Reading a Helical Binder Against a Periplasmic Protein of Yersinia rohdei

The surface to be covered is a long helical stretch of the target. Greasy side chains recur along it, with acidic, basic and polar ones between them. The target is a periplasmic protein from Yersinia rohdei, and the binder is a small protein whose two helices both lie against that stretch. All structures and outcomes here are computed predictions; no experiment has tested them.

Target sequence: MKKTLISSATVYFLLFTSYALQAEQLSYSYKDGPVVAHDNLSGNQFYGDMTLGQLKKNNQLLLELEKDVETLSQQNARYKDQIIELERNQSSLEKTVSTLEQNVKNLQDKIR
Starting binder sequence: SSPPELLPAIRRATGRRQKDYEALTRLIEILERMDGDEADDLLRQARAARAESEGDAEKLRELMRAVQQ

Modelled complex:
Amino acid sequence: MKKTLISSATVYFLLFTSYALQAEQLSYSYKDGPVVAHDNLSGNQFYGDMTLGQLKKNNQLLLELEKDVETLSQQNARYKDQIIELERNQSSLEKTVSTLEQNVKNLQDKIR
Amino acid sequence: SSPPELLPAIRRATGRRQKDYEALTRLIEILERMDGDEADDLLRQARAARAESEGDAEKLRELMRAVQQ
């Protein structure tokens, strides 16, 4: 599966939307407050136009997305570190090549 | 930074390793035709450097594959 970066704005929007929905449910629902509507046919409870089951599922998916974004962020940081190390090695290798070129030239001139 | 930025950097680094590999190959060819302890010592150094260049190129190819997944 191709690695896909999800923009910070998209992640923030999804997390903020989920948090706001949970906060609205908590402030609206159930602490000595009005009875939540219940659909006897399906067994679902309703908060506005969404079932409680749908809300729970959406919250679980957003938590999974948050975990995936953190995993990808950590992988990206590790790739950047590997590139930095390889760039240091490249600078050292280029110096070695340059030194060898000069030493070979000097040896050729000495024998000639 | 994003994968698109990483890929051009990896490609440039791979190209620099290839350039070094080719330069070391030319030096090795010169040194293989020469006699003497100095030439033998330089030949060992050039072969070690070329092996390092190829090892780094393989690491860069592995990194490119990982970034593209």
């Amino acid at each position: 599966m191709k690695k896909t970066l999800i923009s910070s704005a998209t992640v923030y929007f999804l997390l903020f939307t989920s948090y706001a929905l949970q906060a609205e449910q908590l402030s609206y629902s159930y602490k000595d407050g009005p009875v939540v509507a219940h659909d006897n046919l399906s067994g679902n409870q309703f908060y506005g136009d969404m079932t409680l089951g749908q809300l729970k599922k959406n919250n679980q998916l957003l938590l999974e997305l948050e975990k995936d974004v953190e995993t990808l962020s950590q992988q990206n940081a590790r790739y950047k570190d590997q590139i930095i190390e390889l760039e240091r090695n490249q600078s050292s290798l280029e110096k070695t090549v340059s030194t060898l070129e000069q030493n070979v030239k000097n040896l050729q001139d000495k024998i000639r | 930074s994003s994968p698109p930025e990483l890929l051009p950097a990896i490609r440039r680094a791979t190209g620099r390793r290839q350039k070094d590999y080719e330069a070391l190959t030319r030096l090795i060819e010169i040194l293989e035709r020469m006699d003497g302890d100095e030439a033998d010592d330089l030949l060992r150094q050039a072969r070690a450097a070329r092996a390092e260049s190829e090892g780094d190129a393989e690491k860069l190819r592995e990194l490119m594959r990982a970034v593209q997944q």

In the starting model, the binder's Leu60, Leu63 and Val67 cover the target's Leu86, Ile83 and Tyr79. Farther along, binder Leu27, Leu31, Met34 and Leu42 meet target Leu100, Val104 and Leu107. Between these greasy patches, binder Arg16 pairs with target Glu94, and binder Glu38 pairs with target Lys110. Each variant below is made from the working design, the best one so far, which at first is the starting binder. An edit such as L6F replaces Leu6 of the binder with Phe.

Predict the direction in which L6F shifts affinity for the target. Residue 6 is near the start of the binder's first helix.

Result: Neither direction; predicted affinity is about unchanged, and the working design stays as it is. Leu6 rests on the target's Ile83. Phe6 also reaches Asn76, Tyr79 and Lys80, but this wider contact brings no clear predicted gain by itself.

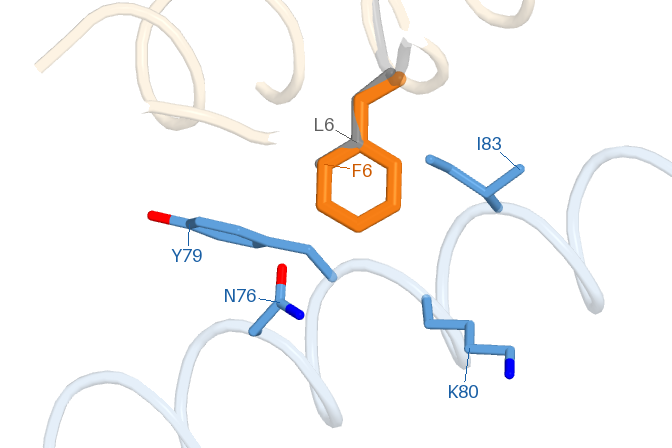
Close-up of L6F, with the old side chain gray, the new one orange and the target's Asn76, Tyr79, Lys80 and Ile83 blue. Throughout, dashed lines are the polar contacts of just the one model drawn; the text follows the consensus of the predictions, so the two can differ.

Is the A23K variant worth pursuing for binding? Residue 23 is in the first helix, at the edge of the contact.

Result: Not for binding; it is predicted to be about the same, so Ala23 stays. Ala23 only grazes the target's Val97 and Glu101. Lys23 lies against Val97 but forms no salt bridge with Glu101 in the model, which may be why the added length counts for little.

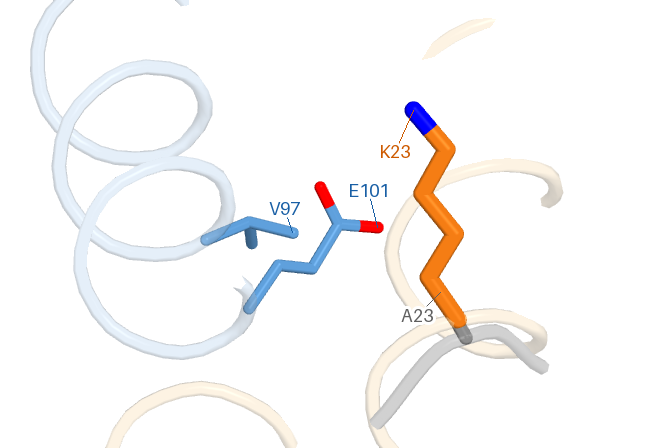
Close-up of A23K, with the target's Val97 and Glu101.

True or false: A23G+Q68Y would boost the binder's affinity for the target. The first edit returns to residue 23; the second is near the end of helix two.

Result: False; predicted affinity goes down, and neither edit is kept. Gly23 loses the slight touch Ala23 had on target Val97 and Glu101, while residue 68 has no steady target contact before or after. Glycine tends to loosen helices, which may contribute, but the pair was not separated.

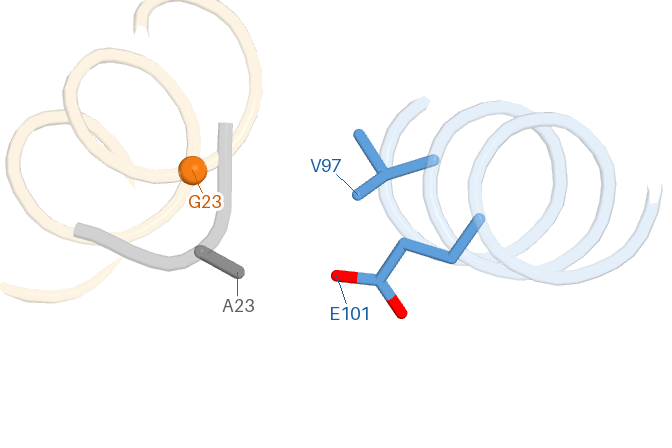
Close-up of A23G, with the target's Val97 and Glu101.

Predict the direction in which L24F+E52D shifts affinity for the target. Residue 24 is in the first helix, and residue 52 is in the second.

Result: Downward; affinity is predicted to drop, and the working design is unchanged. Leu24 sits on the target's Val97, while Phe24 spreads over Leu93, Thr96, Val97 and Leu100. Residue 52 grazes Leu93 either way. The contacts do not explain the loss, and nothing here shows which edit causes it.

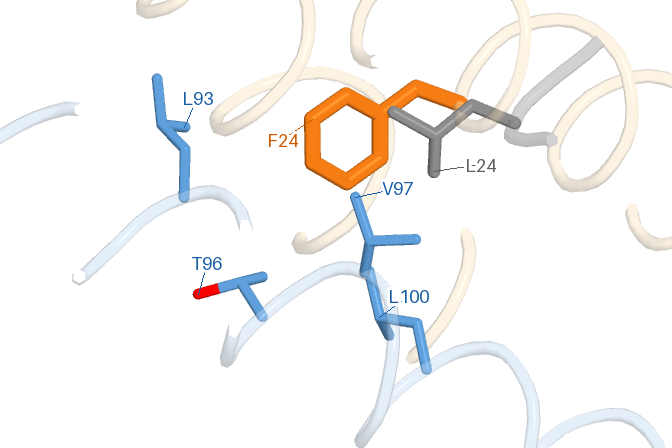
Close-up of L24F, with the target's Leu93, Thr96, Val97 and Leu100.

Is the A39L variant worth pursuing for binding? Residue 39 is early in the second helix, beside the target's Leu107.

Result: No, it is predicted to bind far worse, and Ala39 stays. Ala39 makes only a light contact with Leu107. With Leu39 the model no longer settles on a trustworthy arrangement, so its new contacts cannot be read. One inference is that the larger side chain does not fit where alanine does.

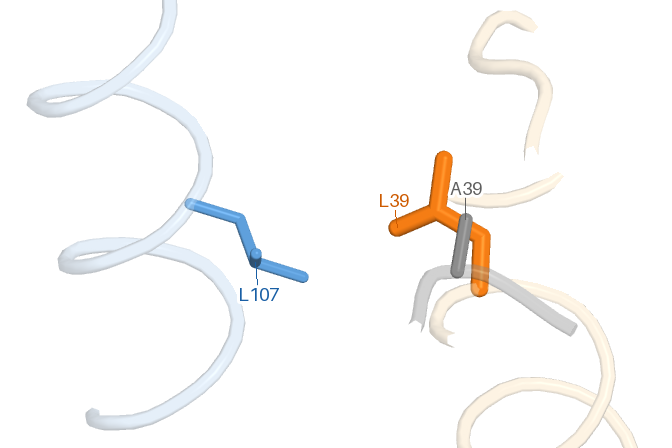
Close-up of A39L, with the target's Leu107.

True or false: S53K would boost the binder's affinity for the target. Residue 53 is in the second helix, near the target's Leu93.

Result: False; predicted affinity stays about level, and Ser53 remains. Ser53 scarcely meets Leu93, whereas Lys53 lies against it and hydrogen-bonds to target Gln90. Binder Arg16 also gains a salt bridge with target Glu87, but binder Leu6 leaves Ile83 for Asn76 and Lys80. The gains and the loss may roughly cancel.

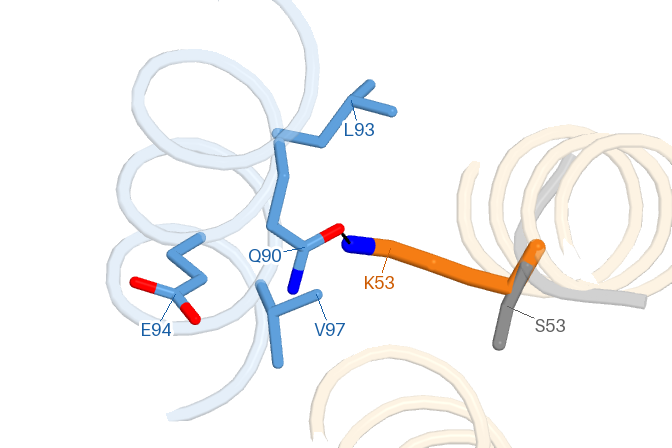
Close-up of S53K, with the target's Gln90, Leu93, Glu94 and Val97.

Predict the direction in which A66S shifts affinity for the target. Residue 66 is near the end of the second helix, against the target's Tyr79.

Result: Neither direction; affinity is predicted to be about unchanged, so Ala66 stays. Both residues lie against Tyr79, and both hydrogen-bond to it through their own backbone. That bond does not depend on the side chain, which probably explains why so small a swap matters little.

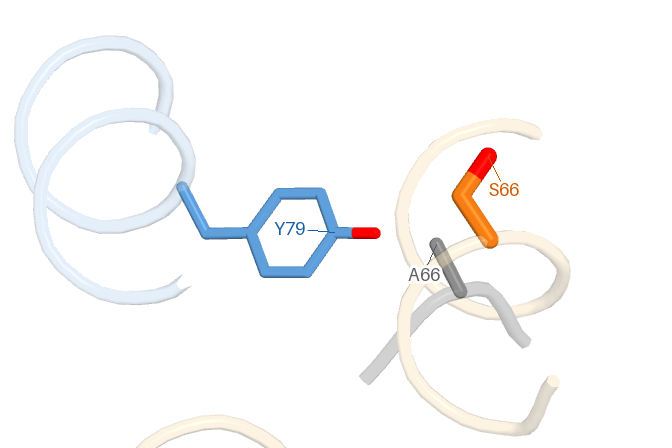
Close-up of A66S, with the target's Tyr79.

Is the S1T variant worth pursuing for binding? Residue 1 is in the loop that opens the binder chain.

Result: Not for binding; the prediction is about the same, and Ser1 is retained. Ser1 just reaches the target's Lys80, and Thr1 rests against it more fully. The edit adds only one methyl group, so a small effect is unsurprising.

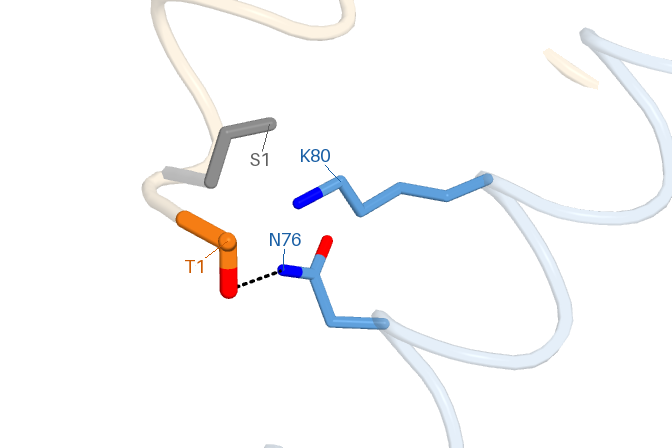
Close-up of S1T, with the target's Asn76 and Lys80.

True or false: L27I+E38W would boost the binder's affinity for the target. Residue 27 is in the middle of the first helix's contact, and residue 38 is at the start of the second helix.

Result: False; predicted affinity goes down by a large margin, and both original residues stay. Ile27 keeps target Leu100 and Glu101 but loses Val104. Trp38 covers Leu107 and Ile111 but cannot keep the salt bridge Glu38 made with target Lys110. Losing that charge pair may matter, though the two edits cannot be told apart.

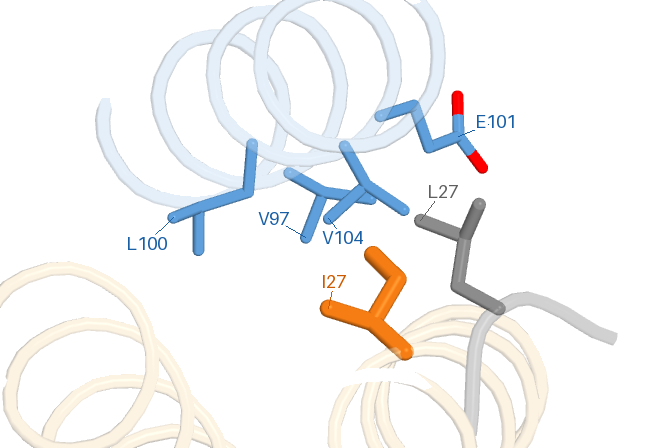
Close-up of L27I, with the target's Val97, Leu100, Glu101 and Val104.

Predict the direction in which S2E+Q45M shifts affinity for the target. Residue 2 is in the opening loop, and residue 45 is in the second helix.

Result: Neither direction; predicted affinity is about the same, and neither edit is carried forward. Residue 2 has no steady target contact as Ser or Glu. Gln45 and Met45 both lie on the target's Leu100, so the main contact hardly changes.

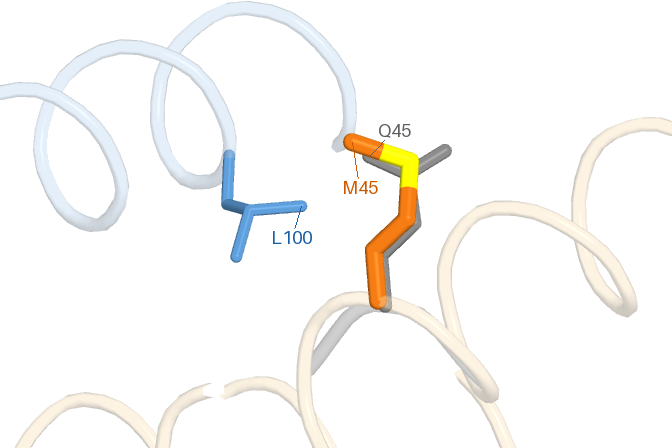
Close-up of Q45M, with the target's Leu100.

Is the D20S variant worth pursuing for binding? Residue 20 is in the first helix, facing the target's Gln90 and Glu94.

Result: Yes, it is predicted to bind better, and Ser20 joins the working design. Asp20 hydrogen-bonds to Gln90 but holds its negative charge close to that of Glu94. Ser20 keeps the hydrogen bond without the charge, and its packing moves from target Val97 to Leu93. Relief of that repulsion is the likely reason.

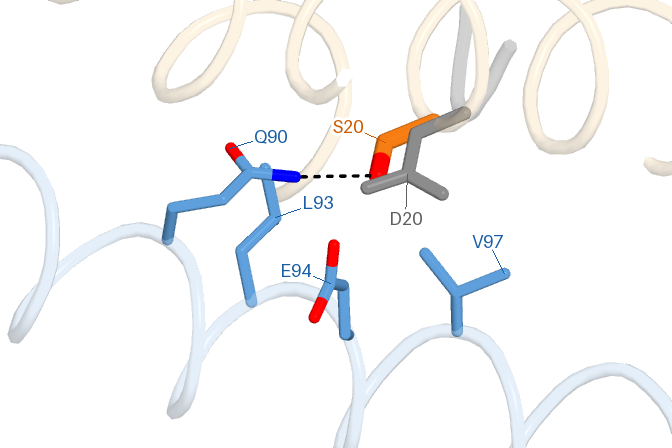
Close-up of D20S, with the target's Gln90, Leu93, Glu94 and Val97.

True or false: E5N would boost the binder's affinity for the target. Residue 5 is at the beginning of the first helix, and the working design now carries Ser20.

Result: False; predicted affinity stays about level, and Glu5 stays. Glu5 forms a salt bridge with the target's Lys80, and Asn5 has no steady target contact. The model seems to give this charge pair little weight, perhaps because it lies at the end of the interface.

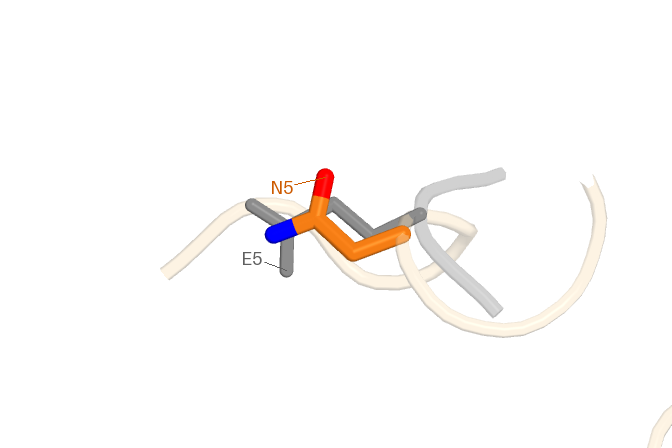
Close-up of E5N, with the old binder laid onto the new pose and no target residue close enough to be drawn.

Predict the direction in which L6V shifts affinity for the target. This is residue 6 again, where Leu6 now touches the target's Tyr79, Lys80 and Ile83.

Result: Neither direction; affinity is predicted to hold about steady, and Leu6 stays. The shorter Val6 has only light contact with target Asn76 and Ile83. Like L6F on its own, this edit suggests that the prediction is not very sensitive to side-chain size here.

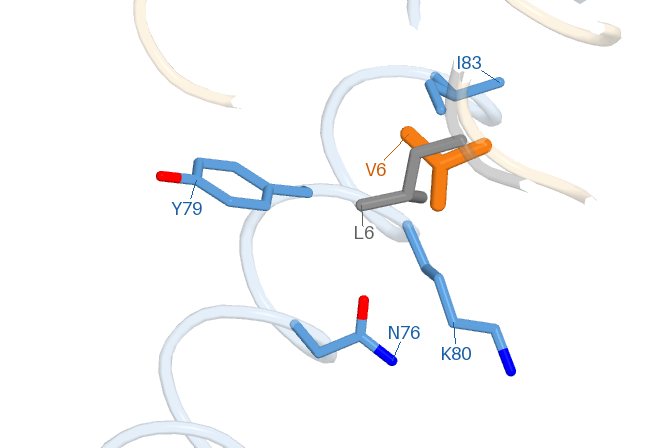
Close-up of L6V, with the target's Asn76, Tyr79, Lys80 and Ile83.

Is the A49L variant worth pursuing for binding? Residue 49 is in the second helix, close to the target's Leu93 and Thr96.

Result: Not for binding; it is predicted to be about the same, and Ala49 stays. Leu49 turns a light touch on Leu93 and Thr96 into real packing. Meanwhile, binder Ser20 gives up its contact with Leu93, and binder Gln45 gives up Leu100. This exchange may be why the extra greasy surface does not pay.

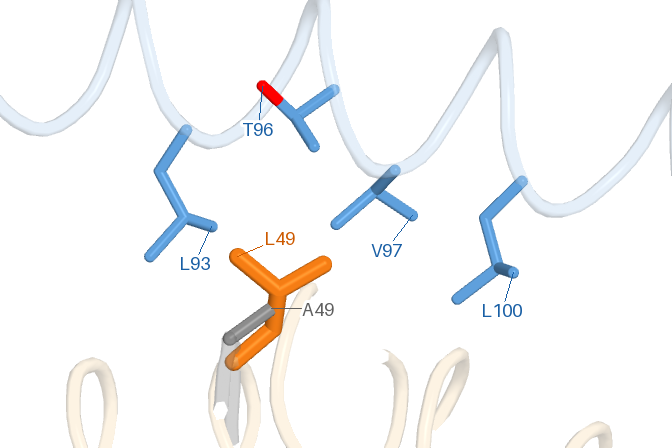
Close-up of A49L, with the target's Leu93, Thr96, Val97 and Leu100.

True or false: R16F+E52D would boost the binder's affinity for the target. Residue 16 is in the first helix, and residue 52 is in the second.

Result: False; predicted affinity goes down, so Arg16 and Glu52 stay. Arg16 has a salt bridge with target Glu94 and hydrogen bonds to Gln90 and Ser91. Phe16 packs on Gln90, Leu93 and Glu94 but cannot replace the charge pair, a plausible cause of the loss. E52D comes along as well, so the blame is not settled.

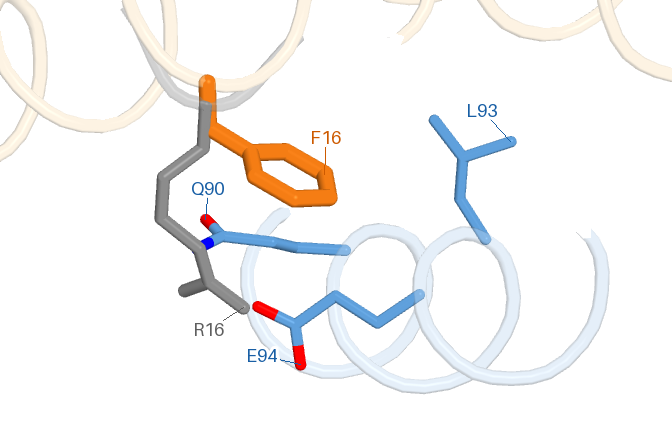
Close-up of R16F, with the old binder laid onto the new pose and the target's Gln90, Leu93 and Glu94.

Predict the direction in which L6F+A13I shifts affinity for the target. Both residues are in the first helix, and Ala13 has no steady target contact.

Result: Upward; affinity is predicted to rise, and both edits enter the working design. Phe6 adds target Asn76 to the contacts Leu6 had, and Ile13 packs on Leu86, Glu87 and Gln90. Arg16 gains a salt bridge with Glu87, while Arg17 loses its contacts with Leu86 and Gln90. The new greasy contact at residue 13 may help, but A13I was never tried alone.

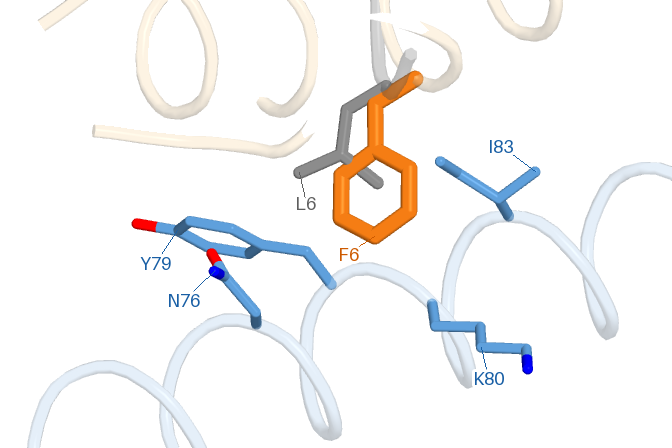
Close-up of L6F, with the target's Asn76, Tyr79, Lys80 and Ile83.

The overall best is this last working design, which carries L6F, A13I and D20S. It is predicted to bind far better than the starting binder, and its modelled interface is confident.

Final binder sequence: SSPPEFLPAIRRITGRRQKSYEALTRLIEILERMDGDEADDLLRQARAARAESEGDAEKLRELMRAVQQ

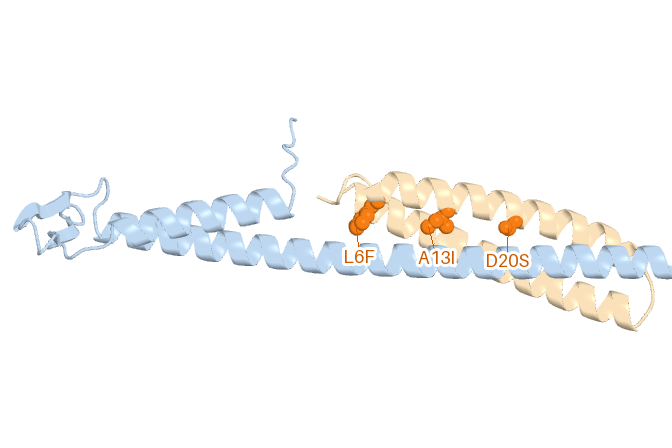
The whole final complex, with the target pale blue, the binder pale orange and the side chains that differ from the start shown as orange spheres.

What does this target want from a binder? The predictions favor greasy side chains along both helices. Binder Leu60, Leu63 and Val67 serve target Leu86, Ile83 and Tyr79, while Leu27, Leu31, Met34 and Leu42 serve the stretch from Leu100 to Leu107. Residue 6 tolerates Leu, Val or Phe, and Phe together with Ile13 is the favored pairing, with the credit still shared.

Charge should answer charge. A positive residue at binder position 16 suits target Glu87 and Glu94, and a negative one at 38 suits Lys110, though both were replaced only alongside other edits. At position 20, a small polar residue is favored over an acid, which would sit close to Glu94.

The predictions also advise against a larger side chain at residue 39, and they urge caution with Gly23 and Phe24, each seen only in a losing pair. Extra contact alone is a poor guide: Lys53 and Leu49 both gain some without any clear predicted benefit.